# Designing a minibinder for a MerR-type protein

The target is an HTH MerR-type domain-containing protein from Alicyclobacillaceae, possibly just one domain of it. Its site spans helices and loops, mixing acidic and hydrophobic side chains. All structures and outcomes here are computed predictions, with nothing measured experimentally.

Target sequence: MRIGEFVRTLNTTHETVRHYEQVGLLCPARDGNQKHYFDDHIQVFEIIQELKNIGFSLEDILLLFELRASVGCGSEVLIHEVKRKFANQIANLDNQIHDLTIRRDNLREMLDELSKVVPK

Starting binder sequence: NLAKLFIILAKLIYLPPEGSPDEDYEETMEEAAERFEELAEEVEDEDEEVAEGFREVAERLRELAERRRRQ

Computed backbone of the complex, before any changes:
């Protein structure tokens, strides 16, 4: 399929697709100046979007894709690196939750003290 | 949804590189599907929901192989 149908099928934008191509995450087939997108490219795009939704950077995703190309799909090296990346992201998210919890607790304490000074 | 997340993970690990020959793609997807069916059998007594998730992954991977053949 051409870019217009690809964009509509994935409910995305030309700009997003072009950006993924520029950074090397998506590599459509070429026929002269024409780009053709196949089911493979749909599957790759969906992977990118879900990993972004979990909080991975495009750089992280690119490194994982490059590793998969280097060591082979399904390899134990790839599985190990995916596990490591997921564990690090979980730790990052846990740290953010901790920081937000402290912030909320501090604000709640301040509100409680303010409520003692100002009548409802 | 749990099955959706397992499907994305399976594709991240097992989906062959863009431009892979059709026969390599199909073989890789079938081997991965068989692996997920084995995982489902290994855990079904402990967590049936996870086992069903793995079976859905296997089915999805076989669908991808079939679509590649029709391409």
């Amino acid at each position: 399929m051409r870019i217009g149908e690809f964009v509509r099928t994935l409910n995305t934008t030309h700009e997003t697709v072009r950006h993924y191509e520029q950074v090397g995450l998506l590599c459509p087939a070429r026929d002269g100046n024409q780009k053709h997108y196949f089911d493979d490219h749909i599957q790759v795009f969906e992977i990118i979007q879900e990993l972004k939704n979990i909080g991975f950077s495009l750089e992280d995703i690119l490194l994982l894709f490059e590793l998969r190309a280097s060591v082979g799909c399904g390899s134990e090296v790839l599985i190990h690196e995916v596990k490591r990346k997921f564990a690090n992201q979980i730790a990052n998210l846990d740290n953010q939750i901790h920081d937000l919890t402290i912030r909320r607790d501090n604000l709640r304490e301040m509100l409680d003290e303010l409520s003692k000074v100002v009548p409802k | 949804n749990l099955a959706k997340l397992f499907i994305i993970l399976a594709k991240l690990i097992y989906l062959p590189p863009e431009g892979s020959p059709d026969e390599d793609y199909e073989e890789t997807m079938e081997e991965a599907a068989e692996r997920f069916e084995e995982l489902a059998e290994e855990v079904e007594d402990e967590d049936e929901e996870v086992a069903e998730g793995f079976r859905e992954v296997a089915e999805r991977l076989r669908e991808l192989a079939e679509r590649r053949r029709r391409q």

The binder has three helices, and replacements always refer to its positions. Each trial modifies the running best, initially the starting design, and is compared with it.

## The first helix and its loop

What happens with F to Y at position 6, I to L at 13 and E to G at 18? The trial is predicted to be very harmful, leaving no reliable pose. Beforehand, binder I13 rests against target I79 and E18 hydrogen-bonds to the backbone of target C27, while F6 has no lasting contact. Glycine cannot supply that side-chain bond, which may contribute.

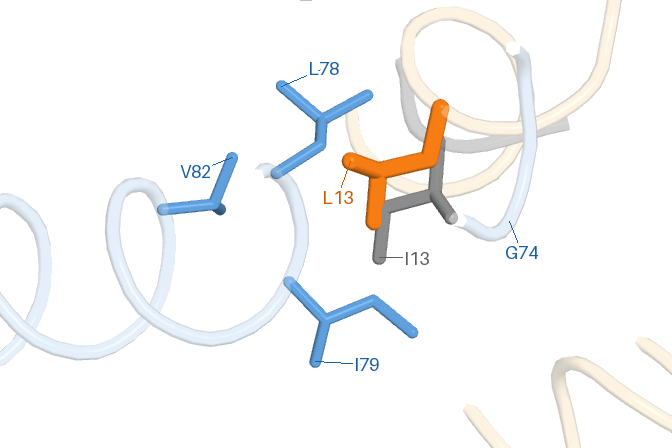
I to L at position 13 near target G74, L78, I79 and V82, with the old side chain gray, the new orange and target residues blue. Only one of the repeated predictions is pictured each time, with dashes for its possible hydrogen bonds; the discussion ignores those that don't recur across predictions.

How does the binder fare with I to L at position 13, Y to Q at 14, L to E at 15 and E to T at 18? Severe damage is predicted, and its placement becomes uncertain. Binder Y14 originally lies against target G74, and glutamine may cover that spot poorly, though any of these replacements could be responsible.

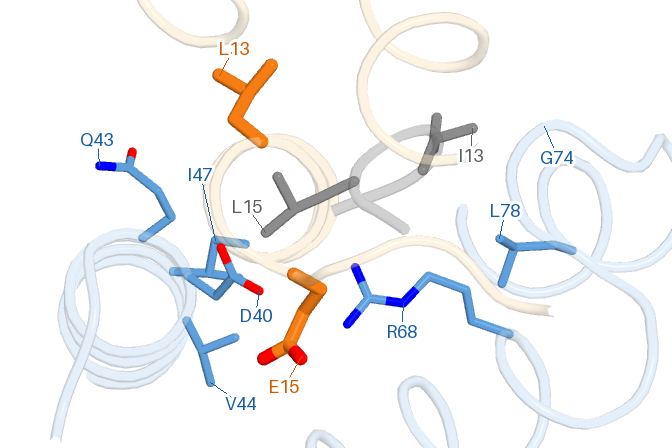
I to L at position 13 and L to E at 15, overlaid on the earlier pose near target D40, Q43, R68 and G74.

What about K to L at position 11, Y to R at 14, E to A at 18 and L to E at 64? This set is predicted to be highly damaging, with no dependable pose. Leucine cannot reproduce binder K11's salt bridge to target E46 or its hydrogen bond to target Q43, one plausible cost among several.

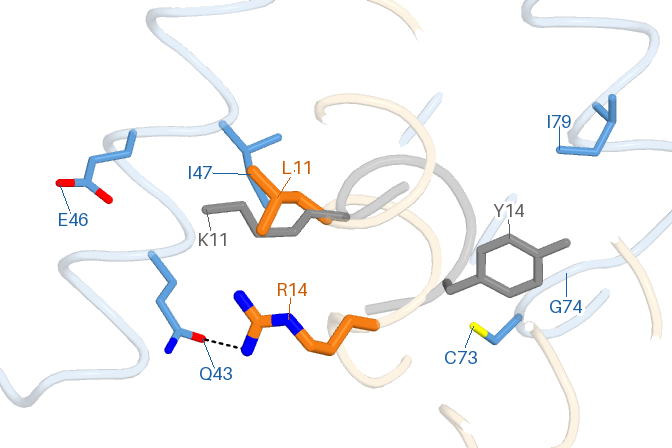
K to L at position 11 and Y to R at 14 near target Q43, E46 and G74.

What follows from I to F at position 7, I to V at 8 and Y to F at 25? The combination is predicted to be helpful and becomes the running best. Binder F7 grazes target Q43, V8 keeps the contact with target E50, and F25 gives up a faint touch on target D40. Binder K4 settles against target E50 and L12 reaches target F86, while E18 leaves target H41. The first helix may sit more snugly, but no single replacement can be credited.

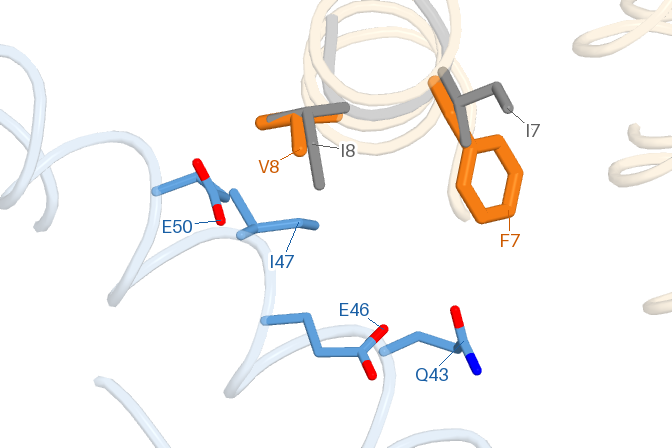
I to V at position 8 and I to F at 7 near target Q43, E46, I47 and E50.

How do K to R at position 4, K to R at 11 and E to Q at 18 turn out? Together they are predicted to be advantageous and are carried forward. The arginines preserve the salt bridges to target E50 and E46. Binder Q18 hydrogen-bonds to the backbone of target L25 as well as C27 and nestles against target L26 and V44, while binder L15 gains target Q43. Glutamine's amide can both donate and accept hydrogen bonds, which may suit this exposed backbone.

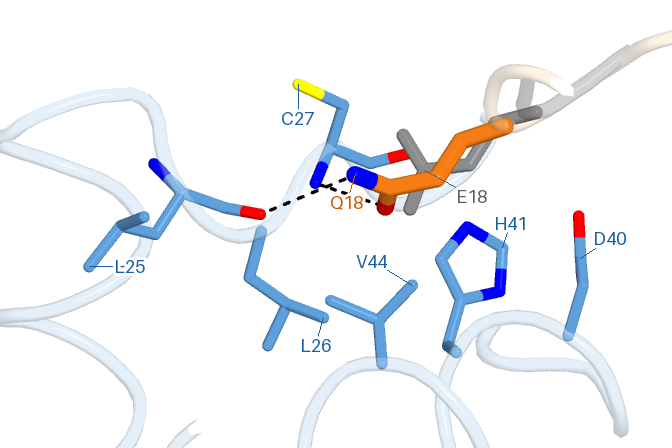
E to Q at position 18 near target L25, L26, C27 and V44.

## The first and third helices

What comes of R to Q at position 4, R to K at 11, Y to Q at 14 and R to H at 68? The prediction is very harmful, with no trustworthy pose. The replacements at 4 and 68 remove the charges that pair with target E50 and D40. Lysine serves at 11 in earlier designs, making it a less likely culprit.

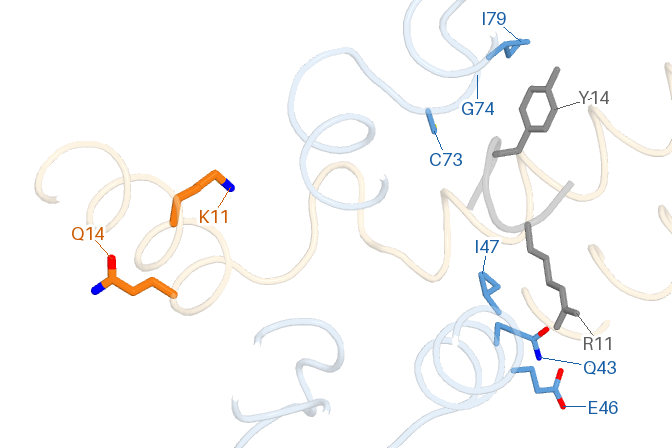
R to K at position 11 and Y to Q at 14, overlaid on the earlier pose near target Q43, E46 and G74.

What is the effect of L to A at position 15, R to P at 67 and Q to F at 71? They are predicted to be strongly damaging. Binder A15 keeps its backbone bond to target R68 but no longer reaches target Q43, and binder R11 fits less closely there too. Binder P67 forfeits the salt bridge to target D39 and may distort its helix, while F71 makes no lasting contact.

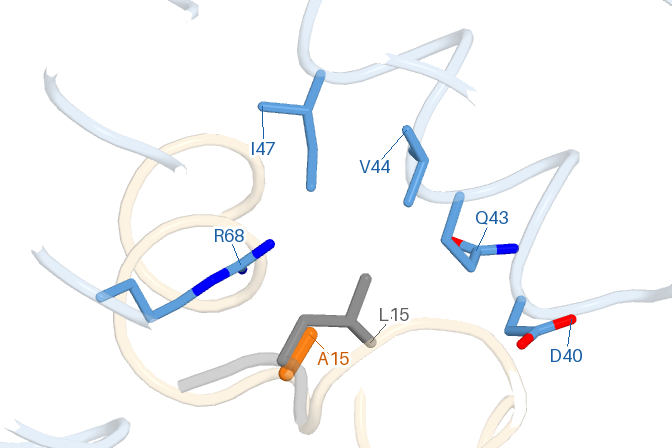
L to A at position 15 near target Q43, V44 and R68.

Where do I to V at position 13, Q to K at 18 and L to A at 64 lead? The trial is predicted to be very harmful, and the pose becomes unreliable. Lysine cannot accept hydrogen bonds as binder Q18 can, and the smaller residues at 13 and 64 may lose touch with target I79 and Q43.

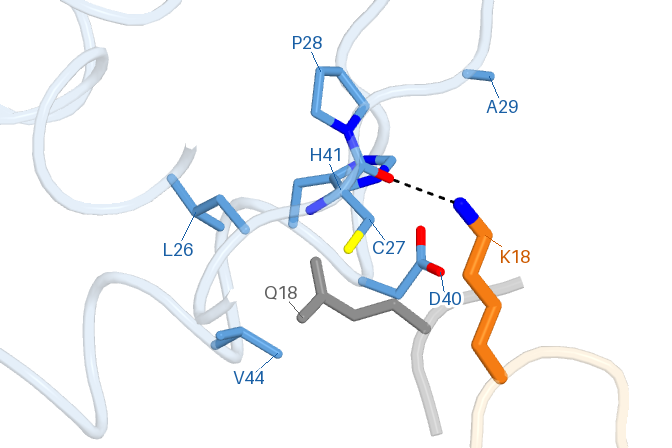
Q to K at position 18 near target L26, C27 and V44.

How about V to I at position 8, Y to L at 14 and R to H at 67? Heavy damage is predicted. Binder I8 still meets target E50, but L14 only brushes target C73 and G74, and H67 touches target D39 without a salt bridge. Binder R11 also loosens its fit against target Q43. Losing the ring and the charge may both matter.

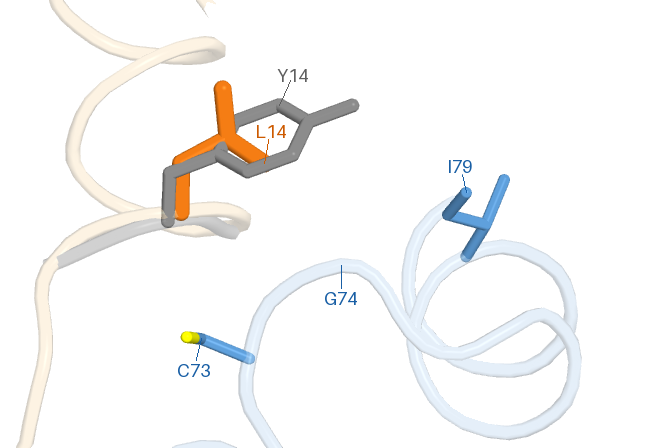
Y to L at position 14 near target C73, G74 and I79.

What happens with R to T at position 11, L to E at 15 and Q to W at 18? The set is predicted to be severely harmful, giving no credible pose. Threonine lacks the charge to pair with target E46, glutamate adds negative charge near target D40, and tryptophan may crowd the target loop around C27.

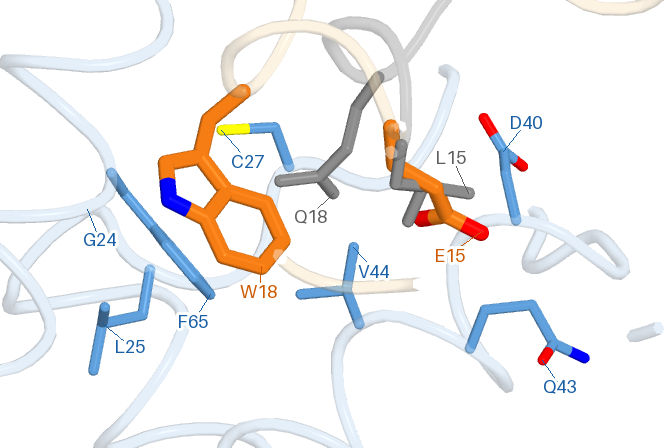
Q to W at position 18 and L to E at 15, overlaid on the earlier pose near target L25, C27, D40 and Q43.

## The middle of the site and its edges

How does the design respond to R to Q at position 11, L to Q at 12 and L to V at 15? These are predicted to be highly damaging, leaving the placement unresolved. In the running best, binder L12 sits among target I47, L51, L64, F65 and V82. Burying a polar amide there is probably costly, as is removing the charge at 11.

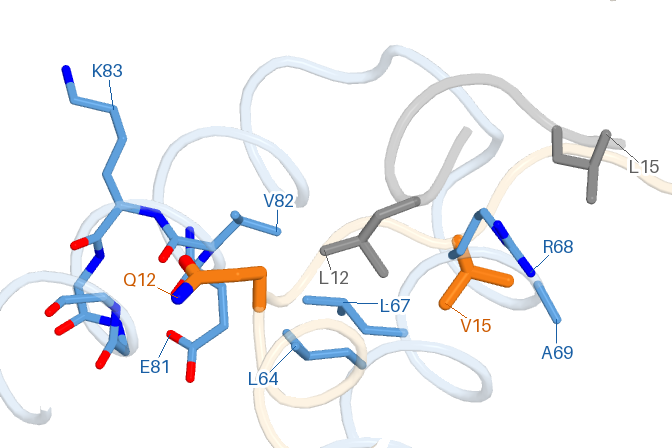
L to Q at position 12 and L to V at 15, overlaid on the earlier pose near target L64, R68, V82 and F86.

What results from L to Y at position 12, R to K at 68 and Q to S at 71? The trial is predicted to be harmful. Binder Y12 hydrogen-bonds to the backbone of target L64 and reaches target L78, but leaves target I47 and L51, suggesting a shifted fit. Binder L5 gains target I54, while R11 loses its backbone bond to target R68. Binder K68 drops the salt bridge to target D40, and S71 has no steady partner.

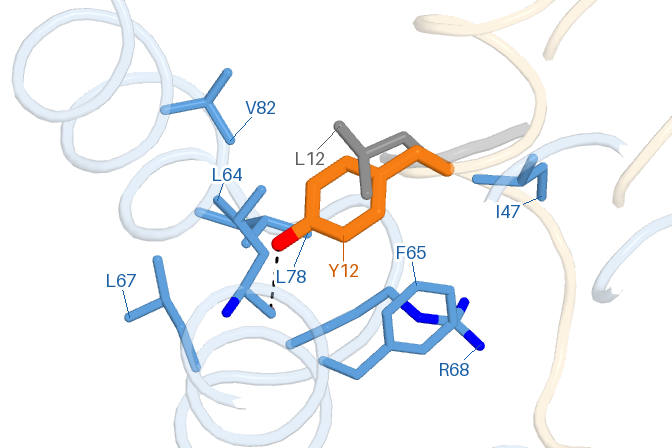
L to Y at position 12 near target I47, L64, F65, L78 and V82.

What about R to I at position 4, Y to F at 14, P to T at 16 and L to I at 64? The combination is predicted to be very damaging. Binder F14 and I64 retain their contacts, and T16 sits closer against target C73. The clearest loss is position 4's salt bridge to target E50, though its share of the harm is unknown.

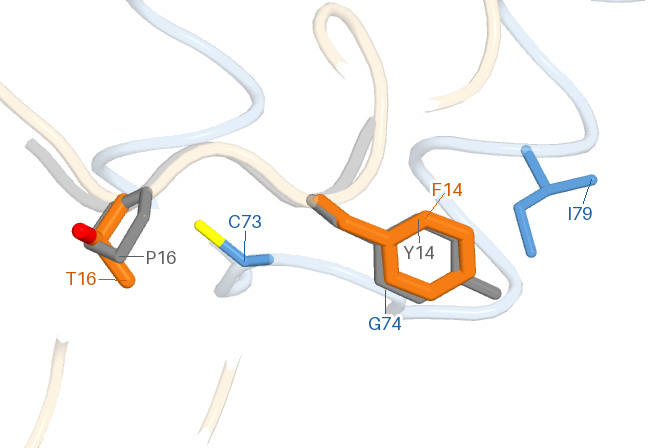
Y to F at position 14 and P to T at 16 near target C73, G74 and I79.

How do V to Y at position 8, Y to K at 14 and R to A at 68 fare? Great harm is predicted, with no convincing pose. Tyrosine may be too bulky beside target E50, lysine offers no ring to cover target G74, and alanine cannot pair with target D40.

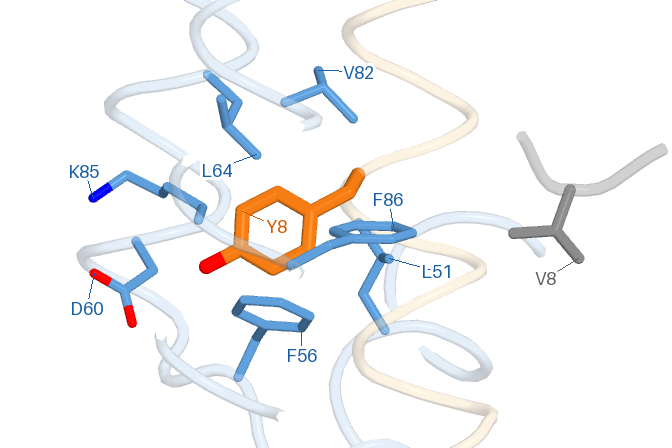
V to Y at position 8, overlaid on the earlier pose near target L51, F56, V82 and F86.

## The second and first helices

What follows from D to P at position 22, E to A at 26, T to A at 28 and F to Y at 36? The set is predicted to be advantageous and becomes the running best. None of the new residues steadily touches the target, and binder T28's faint contact with target C73 disappears. Elsewhere, binder F25 meets target D40, binder R68 meets target F38, and binder Q71 hydrogen-bonds to the backbone of target D39. Direct contacts at the replaced positions do not explain the gain. Proline near a helix's start and alanines within it may steady the fold.

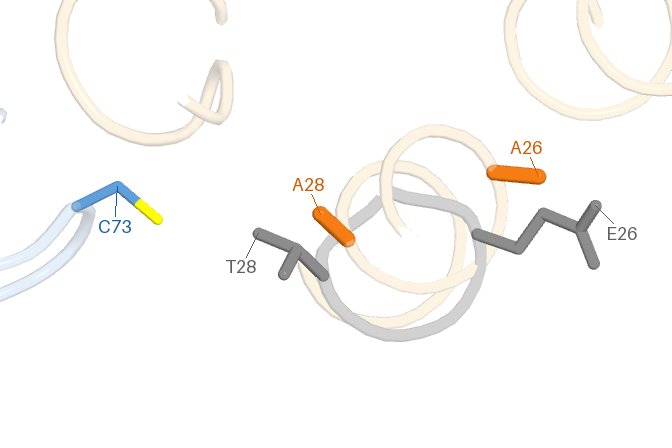
T to A at position 28 and E to A at 26, with target C73.

What comes of R to P at position 11, I to V at 13 and Y to R at 14? They are predicted to be severely damaging, and no reliable pose remains. Proline removes the side chain that engages target Q43 and E46 and may bend the helix, while its companions alter the surface facing target G74 and I79.

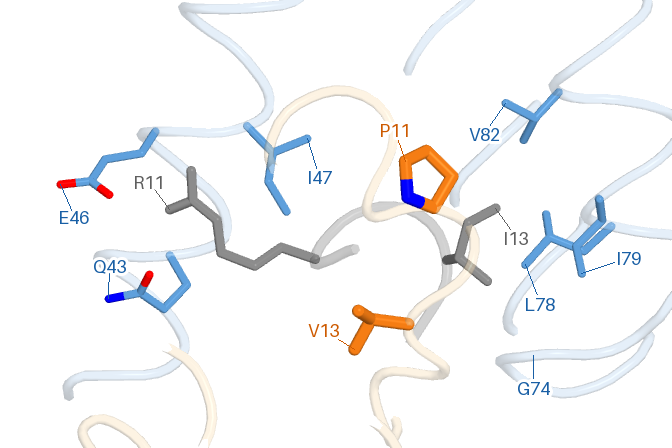
I to V at position 13 and R to P at 11, overlaid on the earlier pose near target Q43, E46, G74 and I79.

## What the target wants

The overall best carries the replacements at positions 7, 8 and 25, then 4, 11 and 18, then 22, 26, 28 and 36. It is predicted to be far better than the start, with a confidently modelled interface.

Final binder sequence: NLARLFFVLARLIYLPPQGSPPEDFAEAMEEAAERYEELAEEVEDEDEEVAEGFREVAERLRELAERRRRQ

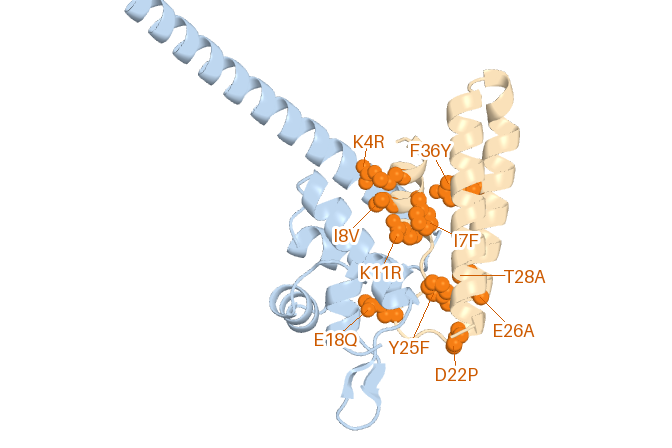
The final complex, with the target pale blue, the binder pale orange and side chains that differ from the start as orange spheres.

Since every trial combines replacements, individual preferences are inferences. The predictions favor a hydrophobic center, with binder L12 among target I47, L51, F65, V82 and F86, flanked by binder L9 and I13. They also favor a compact valine at 8, tyrosine at 14 over target G74, leucines at 15 and 64 against target Q43, and glutamine at 18 for the backbone of target L25 and C27.

Around this center, they favor arginines at binder positions 4, 11 and 67, facing target E50, E46 and D39. Binder R68 and Q71 cover the edge at target F38 and D39, supported perhaps by a steady second helix.

The predictions argue against removing those positive charges, putting polar or bulky residues at 12, shrinking or charging 15, and placing proline within the contacting helices. Even conservative replacements at 13 and 14 appear only in designs predicted to be much worse.